Substitutions in a minibinder against a bacterial DUF924 domain-containing protein

The surface that the binder covered on its target, a bacterial DUF924 domain-containing protein, combined helices and loops bearing aromatic, aliphatic and charged side chains. The binder was a three-helix minibinder of 72 residues. All structures and binding effects here are model predictions, and experiments might show otherwise.

Target sequence: MNNKSITPDDILEYWFSEKSKQYWFASTLEIDNEIREKYEDIWDRAASGELNDWQDSAEGSLALIIIFDQFPLNMFRGYAKAFKTESMGIEVALNAINNGFDEELSNEVEQLFLFMPLMHSENLDHQNLQVYLFEKYNFNLDFSVHHRNIVKKFGRFPHRNEILGRMSTMEELDYLLSDGSFRG

Starting binder: MTEEEREELRREGREAVRALNRAWNRLARALKAAGASLQEIAYVQSAMRAELWQKLLSNGLTAEELLDIFMR

Co-folded model of the target and the binder:
């Protein structure tokens, strides 16, 4: 019954609203439930391929990335399902960059979110690409290089091991127990 | 606010987030040992970060600056 015609602009207006900005990467149960109530259905439709033509524009691609890469972190916090559509977000990001859509976005924050699936990737080539893009757009490289260094060292993000049911190696356990470990 | 003051505030924000992350790591281990679910632990982390994020935004940092501070 949630089959209203949600558009890319609806997603972008929500995510970049002043209200939503207060909760990027630092959400509450209330916000997580709001996102789930509003957008779980469109996430299911996107994951099934129904919205693939949104990739025909920069705005449509960015909206799909928010749906695949960001909304699951809110809707499925603490569950492996939060990562289920990570690869789909990566594919949308790669396609968007290949078509030059990153250059069509007028806002640096939109560009950062467009590249975010690559920063979330456990693939070193994707990490190298996101570092290159952060350098190209003169974004702060500390965060970008830090993510790449983790994937280069371990081949994955050790902080995801428990939620994904993956056994940590001894080296990863030493890292996770250190005071400076990144918990993504 | 001068550009130098803004840069110092961003640096101080990153240091504060780093200190919060260290405290979080210790709390998360204690919560896990006490039997907390992964969902309970994730929501505690999110709540701890939300307070800092909202205060920094309300004190005049831009969304771009906050992404640099909180992106992990």
């Amino acid at each position: 019954m949630n089959n209203k015609s949600i558009t890319p602009d609806d997603i972008l207006e929500y995510w970049f609203s002043e209200k939503s900005k207060q909760y990027w990467f630092a959400s509450t149960l209330e916000i997580d439930n709001e996102i789930r109530e509003k957008y779980e259905d469109i996430w299911d439709r996107a994951a099934s391929g129904e919205l693939n033509d949104w990739q025909d524009s920069a705005e449509g691609s960015l909206a799909l990335i928010i749906i695949f890469d960001q909304f699951p972190l809110n809707m499925f916090r603490g569950y492996a399902k939060a990562f289920k559509t990570e690869s789909m977000g990566i594919e949308v990001a790669l396609n968007a960059i290949n078509n030059g859509f990153d250059e069509e976005l007028s806002n640096e924050v939109e560009q950062l979110f467009l590249f975010m699936p690559l920063m979330h990737s456990e693939n070193l080539d994707h990490q190298n690409l996101q570092v290159y893009l952060f350098e190209k757009y003169n974004f702060n490289l500390d965060f970008s290089v830090h993510h790449r260094n983790i994937v280069k060292k371990f081949g994955r993000f050790p902080h995801r091991n428990e939620i994904l049911g993956r056994m940590s190696t001894m080296e990863e356990l030493d890292y996770l127990l250190s005071d400076g470990s990144f918990r993504g | 606010m001068t550009e130098e003051e803004r840069e110092e505030l961003r640096r101080e924000g990153r240091e504060a987030v780093r200190a919060l992350n260290r405290a979080w790591n210790r709390l998360a281990r204690a919560l896990k040992a006490a039997g907390a679910s992964l969902q309970e632990i994730a929501y505690v982390q999110s709540a701890m970060r939300a307070e800092l994020w909202q205060k920094l935004l309300s004190n005049g940092l831009t969304a771009e600056e906050l992404l640099d501070i909180f992106m992990r």

Initially, binder helix 1 lay along target Leu177 to Arg183, helix 2 crossed Lys21 to Leu29 and Arg77 to Tyr79, and helix 3 and the tail reached Trp24, Phe25 and Phe143. Each trial altered the template, meaning the best design so far, and was compared with it.

Trial 1. Arginine in place of Asn25, with glutamine in place of Ala42, gave a binder predicted to be equivalent to the template. Arg25 formed a salt bridge with target Asp179, but the binder lost both its hydrogen bond from this position to target Arg183 and its Arg26 salt bridge. Gln42 added contact with target Gly78. Gains and losses may have cancelled, and neither substitution was kept.

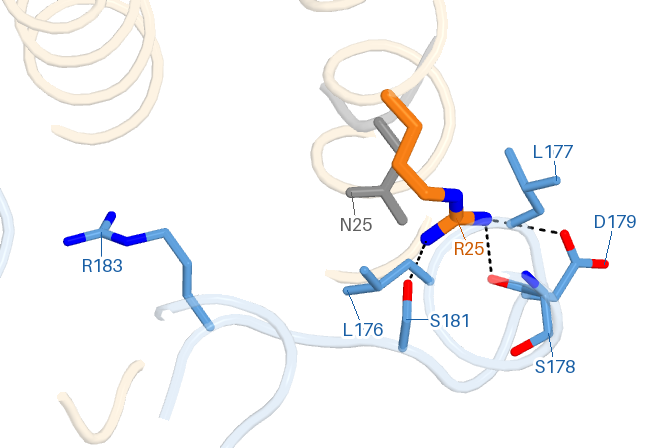
Arginine in place of Asn25 near target Asp179, Ser181 and Arg183, with the old side chain gray, the new one orange and target residues blue. The close-ups each come from a single predicted structure, whose polar contacts are dashed; a bond that most other predictions lack is treated as absent in the text.

Trial 2. With alanine in place of Ser46, predicted binding stayed about level. Alanine still rested against target Arg77 but lacked the hydroxyl that had bonded to the backbone of target Ser27, suggesting that this bond was dispensable. The template was unchanged.

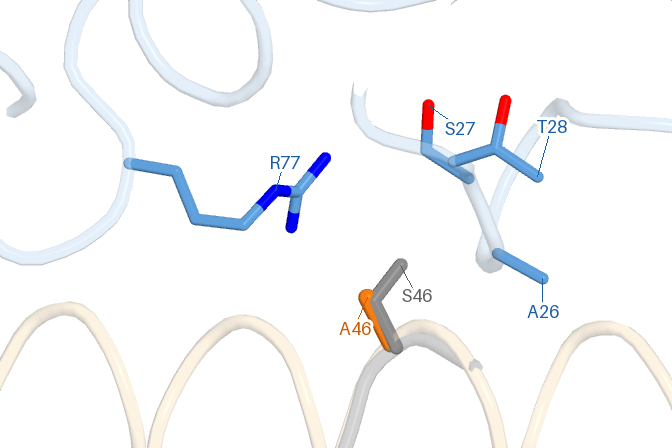
Alanine in place of Ser46, near target Ser27 and Arg77.

Trial 3. The variant with proline in place of Ala63 was predicted to perform better than the template. Alanine had touched target Lys21 and Trp24, whereas proline touched only Lys21, so the local contacts did not explain the gain. Proline restricts the backbone and may have steadied the start of helix 3. It was carried forward.

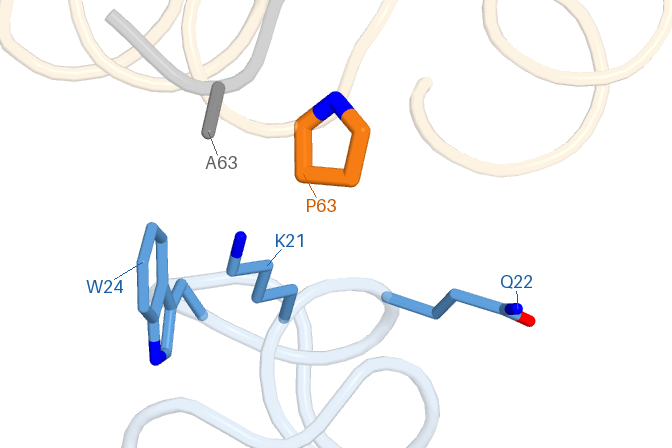
Proline in place of Ala63, near target Lys21, Gln22 and Trp24.

Trial 4. Leucine in place of Gln39 impaired predicted binding. Glutamine had lain against target Gly78 and Tyr79 and hydrogen-bonded to the Gly78 backbone, while leucine kept only the Tyr79 contact. This loop appeared to suit a polar partner for its backbone, and Gln39 stayed.

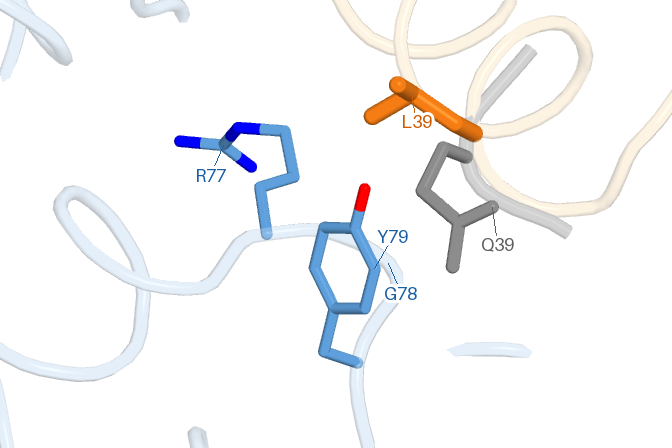
Leucine in place of Gln39, near target Arg77, Gly78 and Tyr79.

Trial 5. With glutamine in place of Tyr43, modelled binding hardly moved. Tyrosine had packed against target Leu29 and Arg77, which the smaller glutamine only grazed. The ring apparently contributed little overall, and the template remained as it was.

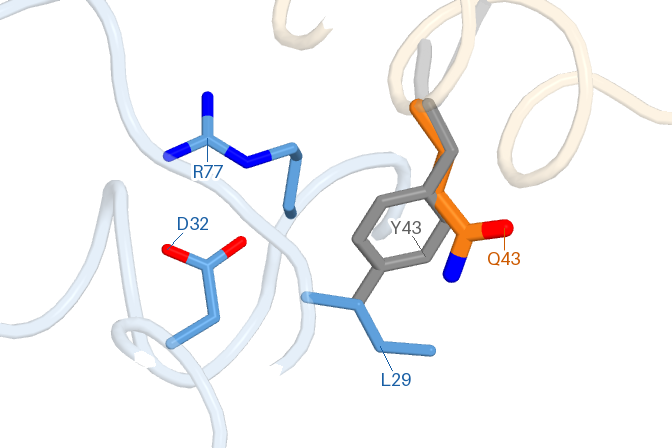
Glutamine in place of Tyr43, near target Leu29, Asp32 and Arg77.

Trial 6. The variant with phenylalanine in place of Asp68 outperformed the template in the predictions. Aspartate had hydrogen-bonded to target Asn140, whereas the ring settled against target Leu112 and Phe139. Covering these nonpolar side chains was probably worth more than the polar contact. Phe68 joined the template.

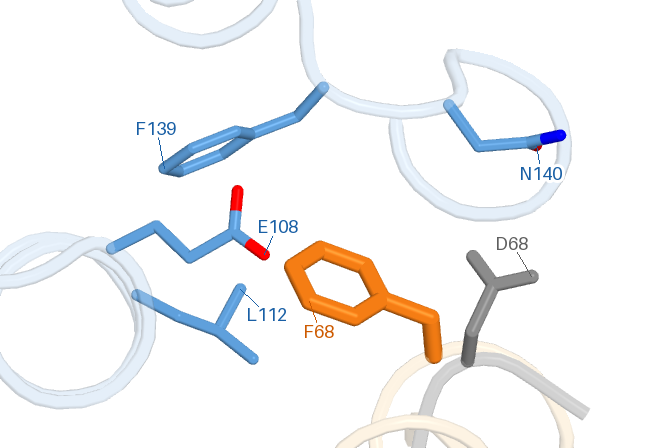
Phenylalanine in place of Asp68, near target Leu112, Phe139 and Asn140.

Trial 7. Tryptophan in place of Arg29, with lysine in place of Arg49, severely impaired predicted binding. Trp29 kept the contact with target Leu177 and added Leu173. Lys49 touched target Ala26 but lost arginine's hydrogen bond to the Phe25 backbone. That loss may have mattered, but neither substitution was tested alone, and both were dropped.

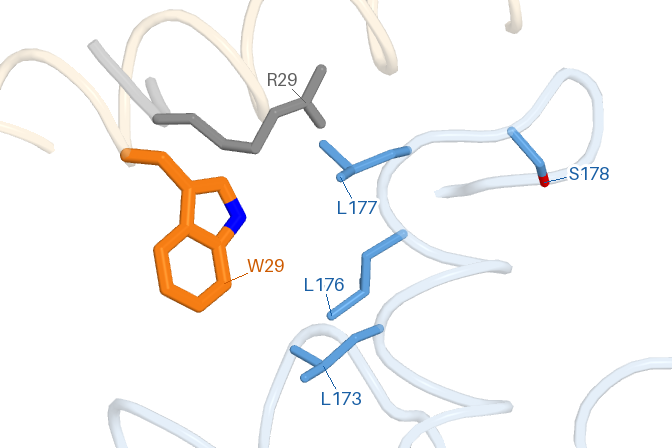
Tryptophan in place of Arg29, near target Leu173 and Leu177.

Trial 8. With proline in place of Arg18, predicted binding fell sharply. Arginine had formed a salt bridge with target Asp142, whereas proline found no stable partner. Proline also lacks the backbone amide hydrogen needed within a helix, so it may have disturbed helix 1. Arg18 was retained.

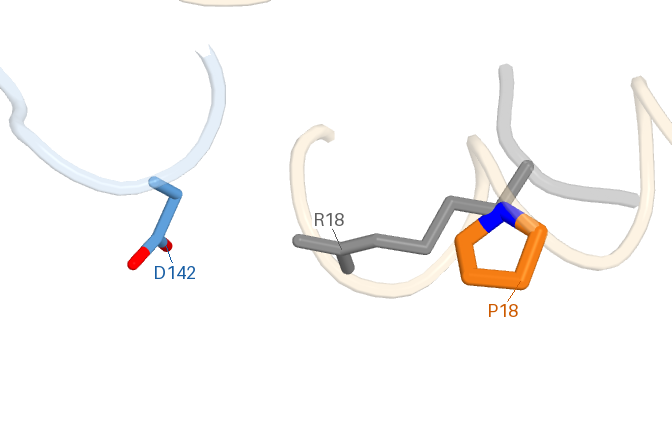
Proline in place of Arg18, with target Asp142.

Trial 9. The variant with glutamine in place of Arg72 was predicted to be on par with the template. Arginine had touched target Phe25 and bonded through its backbone to His120, but lay near the like charge of target Arg77. Glutamine merely brushed target Phe143, His146 and Phe182. Reduced repulsion may have offset the lost contacts, and Arg72 stayed.

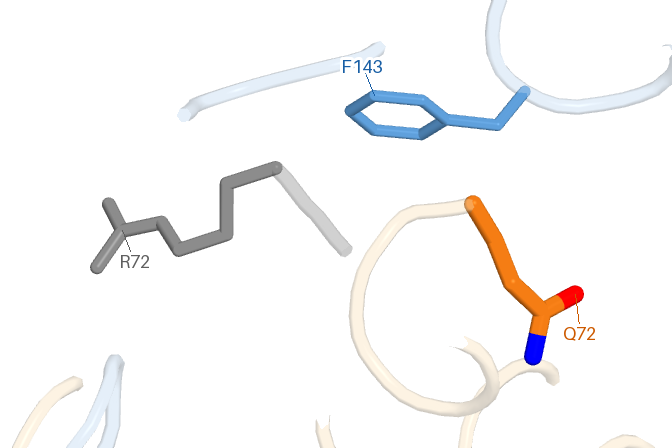
Glutamine in place of Arg72, near target Phe143, with the old binder laid onto the new pose.

Trial 10. Glutamine in place of Tyr43, now on the template containing Phe68, improved predicted binding. As in trial 5, packing against target Leu29 and Arg77 gave way to glancing contact, although this time binder Asn25 also gained packing against target Arg183. The local contacts did not explain the different outcome, which may have depended on the rest of the binder. Gln43 was adopted.

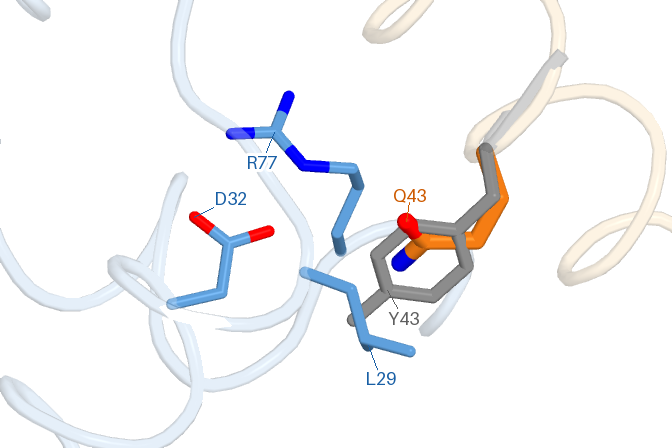
Glutamine in place of Tyr43, beside target Leu29, Asp32 and Arg77.

Trial 11. With glutamate in place of both Phe68 and Arg72, predicted binding dropped steeply. Phe68 had covered target Glu108, Leu112 and Phe139, and Arg72 had touched target Phe25 and Leu73. The variant could not be placed reliably, so its contacts were unknown. Lost nonpolar packing and added negative charge were plausible causes, and neither substitution was kept.

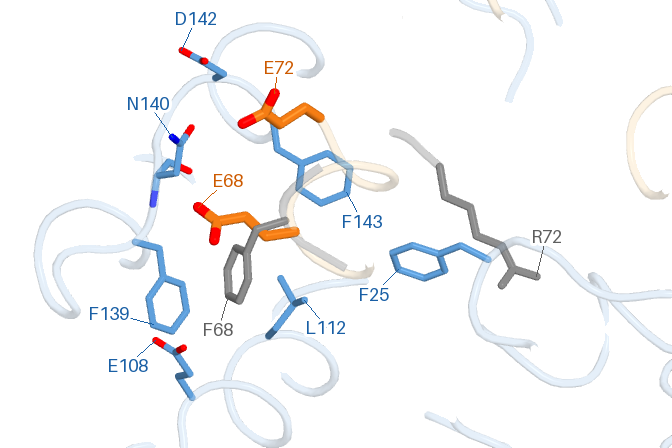
Glutamate in place of Phe68 and Arg72, near target Phe25, Leu112 and Phe139, with the variant laid onto the earlier design's pose.

Trial 12. The variant with tyrosine in place of Lys32 was predicted to perform far worse than the template. Lysine had formed a salt bridge with target Glu162. The uncharged tyrosine instead lay against target Leu177, and the binder shifted. The charge pair probably helped to position helix 1, and Lys32 stayed.

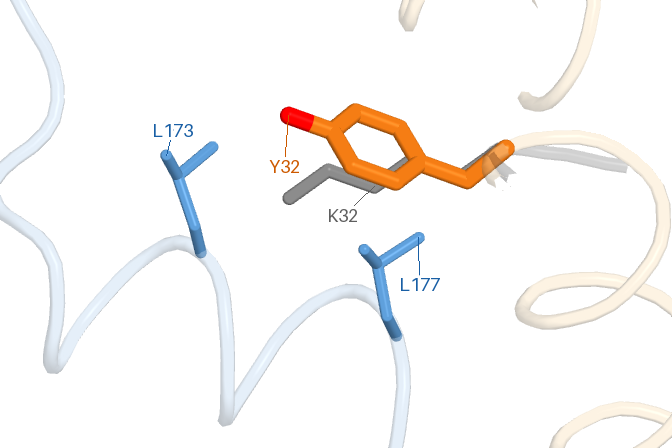
Tyrosine in place of Lys32, near target Leu173 and Leu177, with the old binder laid onto the new pose.

Trial 13. Glutamate in place of Asn21, with alanine in place of Leu67, gave a predicted improvement. Position 21 lost its hydrogen bond to the backbone of target Ser181 and only skimmed Asp179. Ala67 still met target Trp24 and Phe25 but no longer reached Val109, Leu112 or Phe113. The smaller residue may have let the tail resettle, since binder Met71 gained contact with target Phe25, and binder Arg72 with target Gly184. Neither substitution could be credited alone, and both were carried forward.

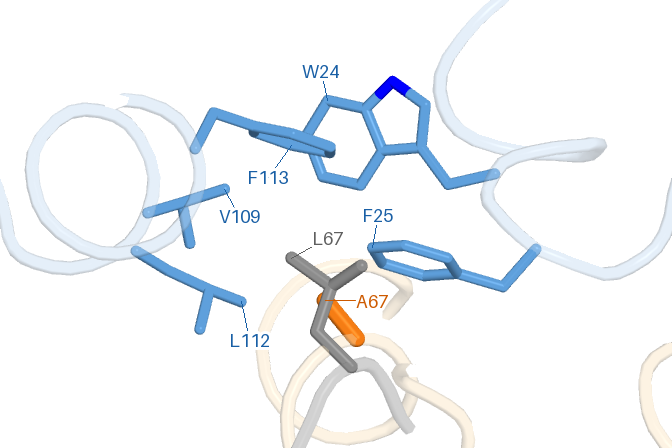
Alanine in place of Leu67, near target Trp24, Phe25 and Leu112.

Trial 14. With histidine in place of Arg72, modelled binding went down. Histidine kept the backbone bond to target His120 but lost the contact with Phe182 and the hydrogen bond to Gly184. Binder Asn25 also lost bonds to target Asp179 and Arg183. Since glutamine had been tolerated earlier, the cost may have come from accommodating the ring. Arg72 remained.

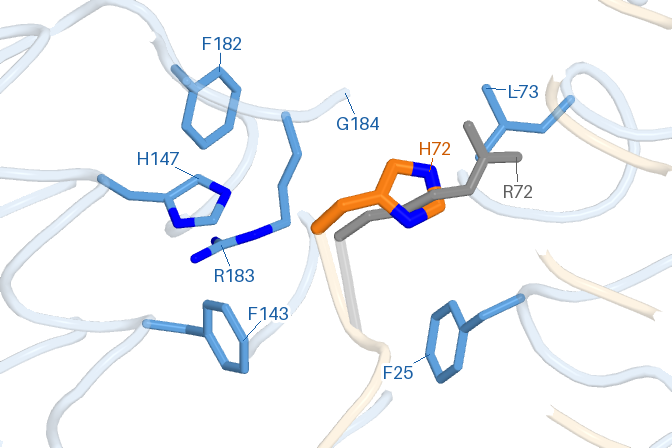
Histidine in place of Arg72, near target Phe182, Arg183 and Gly184.

Trial 15. The variant with glutamate in place of Phe68 alone fared far worse than the template in the predictions. Packing against target Glu108, Leu112 and Phe139 disappeared, leaving faint contact with Asn140 and Phe143. Together with trial 6, this suggested that a carboxylate was poorly suited to a nonpolar patch with an acidic neighbour. It could also have accounted for trial 11. Phe68 was retained.

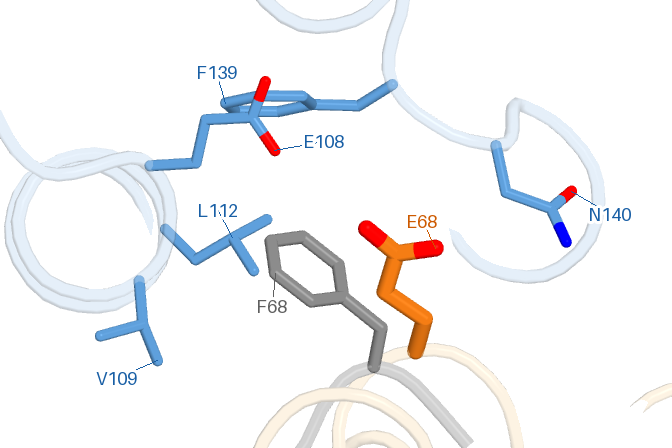
Glutamate in place of Phe68, near target Glu108, Leu112 and Phe139.

Trial 16. Leucine in place of Gln39, repeated on the newer template, greatly impaired predicted binding. The hydrogen bond to target Gly78 was again lost, but now leucine held no lasting contact and the binder shifted. This supported an anchoring role for Gln39, which was kept.

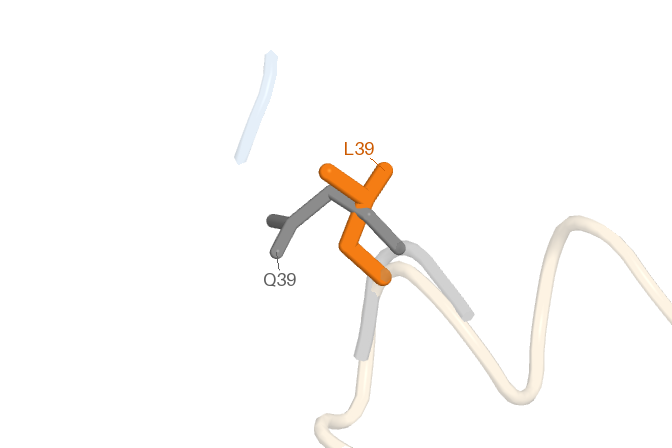
Leucine in place of Gln39, with the old binder laid onto the new pose and no target residue close enough to draw.

Trial 17. With asparagine in place of Arg72, predicted binding held roughly steady. Asparagine lost the backbone bond to target His120 but, unlike histidine, preserved the Phe182 contact and the Gly184 hydrogen bond. A positive charge thus seemed unnecessary here. The template was unchanged.

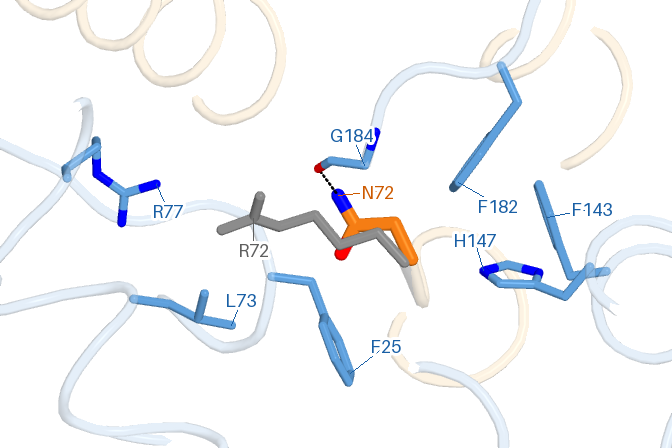
Asparagine in place of Arg72, near target Arg77, Phe182 and Gly184.

Trial 18. The variant with aspartate in place of Ala42 was predicted to bind far less well than the template. Contact with target Arg77 gave way to a salt bridge with target Arg183, which lost its contacts with binder Trp24 and Asn25. Neutral glutamine had been tolerated here in trial 1, so the charge may have drawn Arg183 away from helix 1. Ala42 stayed.

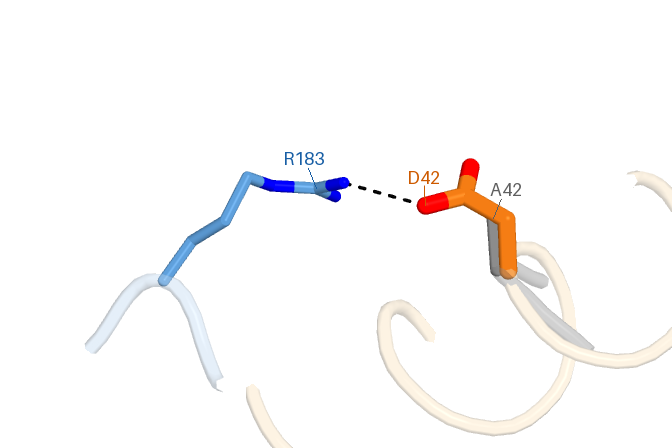
Aspartate in place of Ala42, near target Arg183, with the old binder laid onto the new pose.

The best design overall emerged from trial 13 and was predicted to bind far better than the starting binder. It carried Glu21, Gln43, Pro63, Ala67 and Phe68, and its interface was modelled with confidence.

Final binder: MTEEEREELRREGREAVRALERAWNRLARALKAAGASLQEIAQVQSAMRAELWQKLLSNGLTPEELAFIFMR

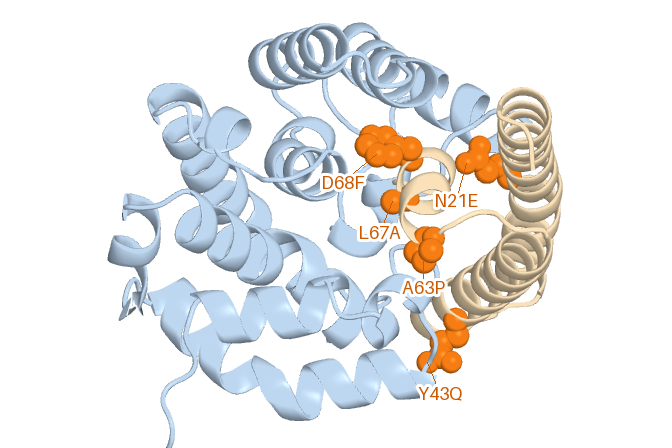
The final complex, with the target pale blue, the binder pale orange and side chains that differ from the start as orange spheres.

The predictions favored an aromatic residue at binder position 68 against target Leu112 and Phe139, glutamine at 39 bonded to the target Gly78 backbone, and lysine at 32 paired with target Glu162. They also favored proline at 63, glutamine at 43 once Phe68 was present, and Glu21 together with Ala67. Binder Trp53 and Met71 supplied broad packing, around target Trp24 and Phe25 respectively, but were never varied. Position 46 tolerated alanine, and 72 tolerated amide side chains.

The predictions argued against acidic residues at binder positions 42 and 68, leucine at 39, tyrosine at 32, histidine at 72, proline at 18, and the pairing of Trp29 with Lys49. Overall, they favored nonpolar bulk where it met the target's nonpolar patch, with polar anchors preserved at Gly78 and Glu162.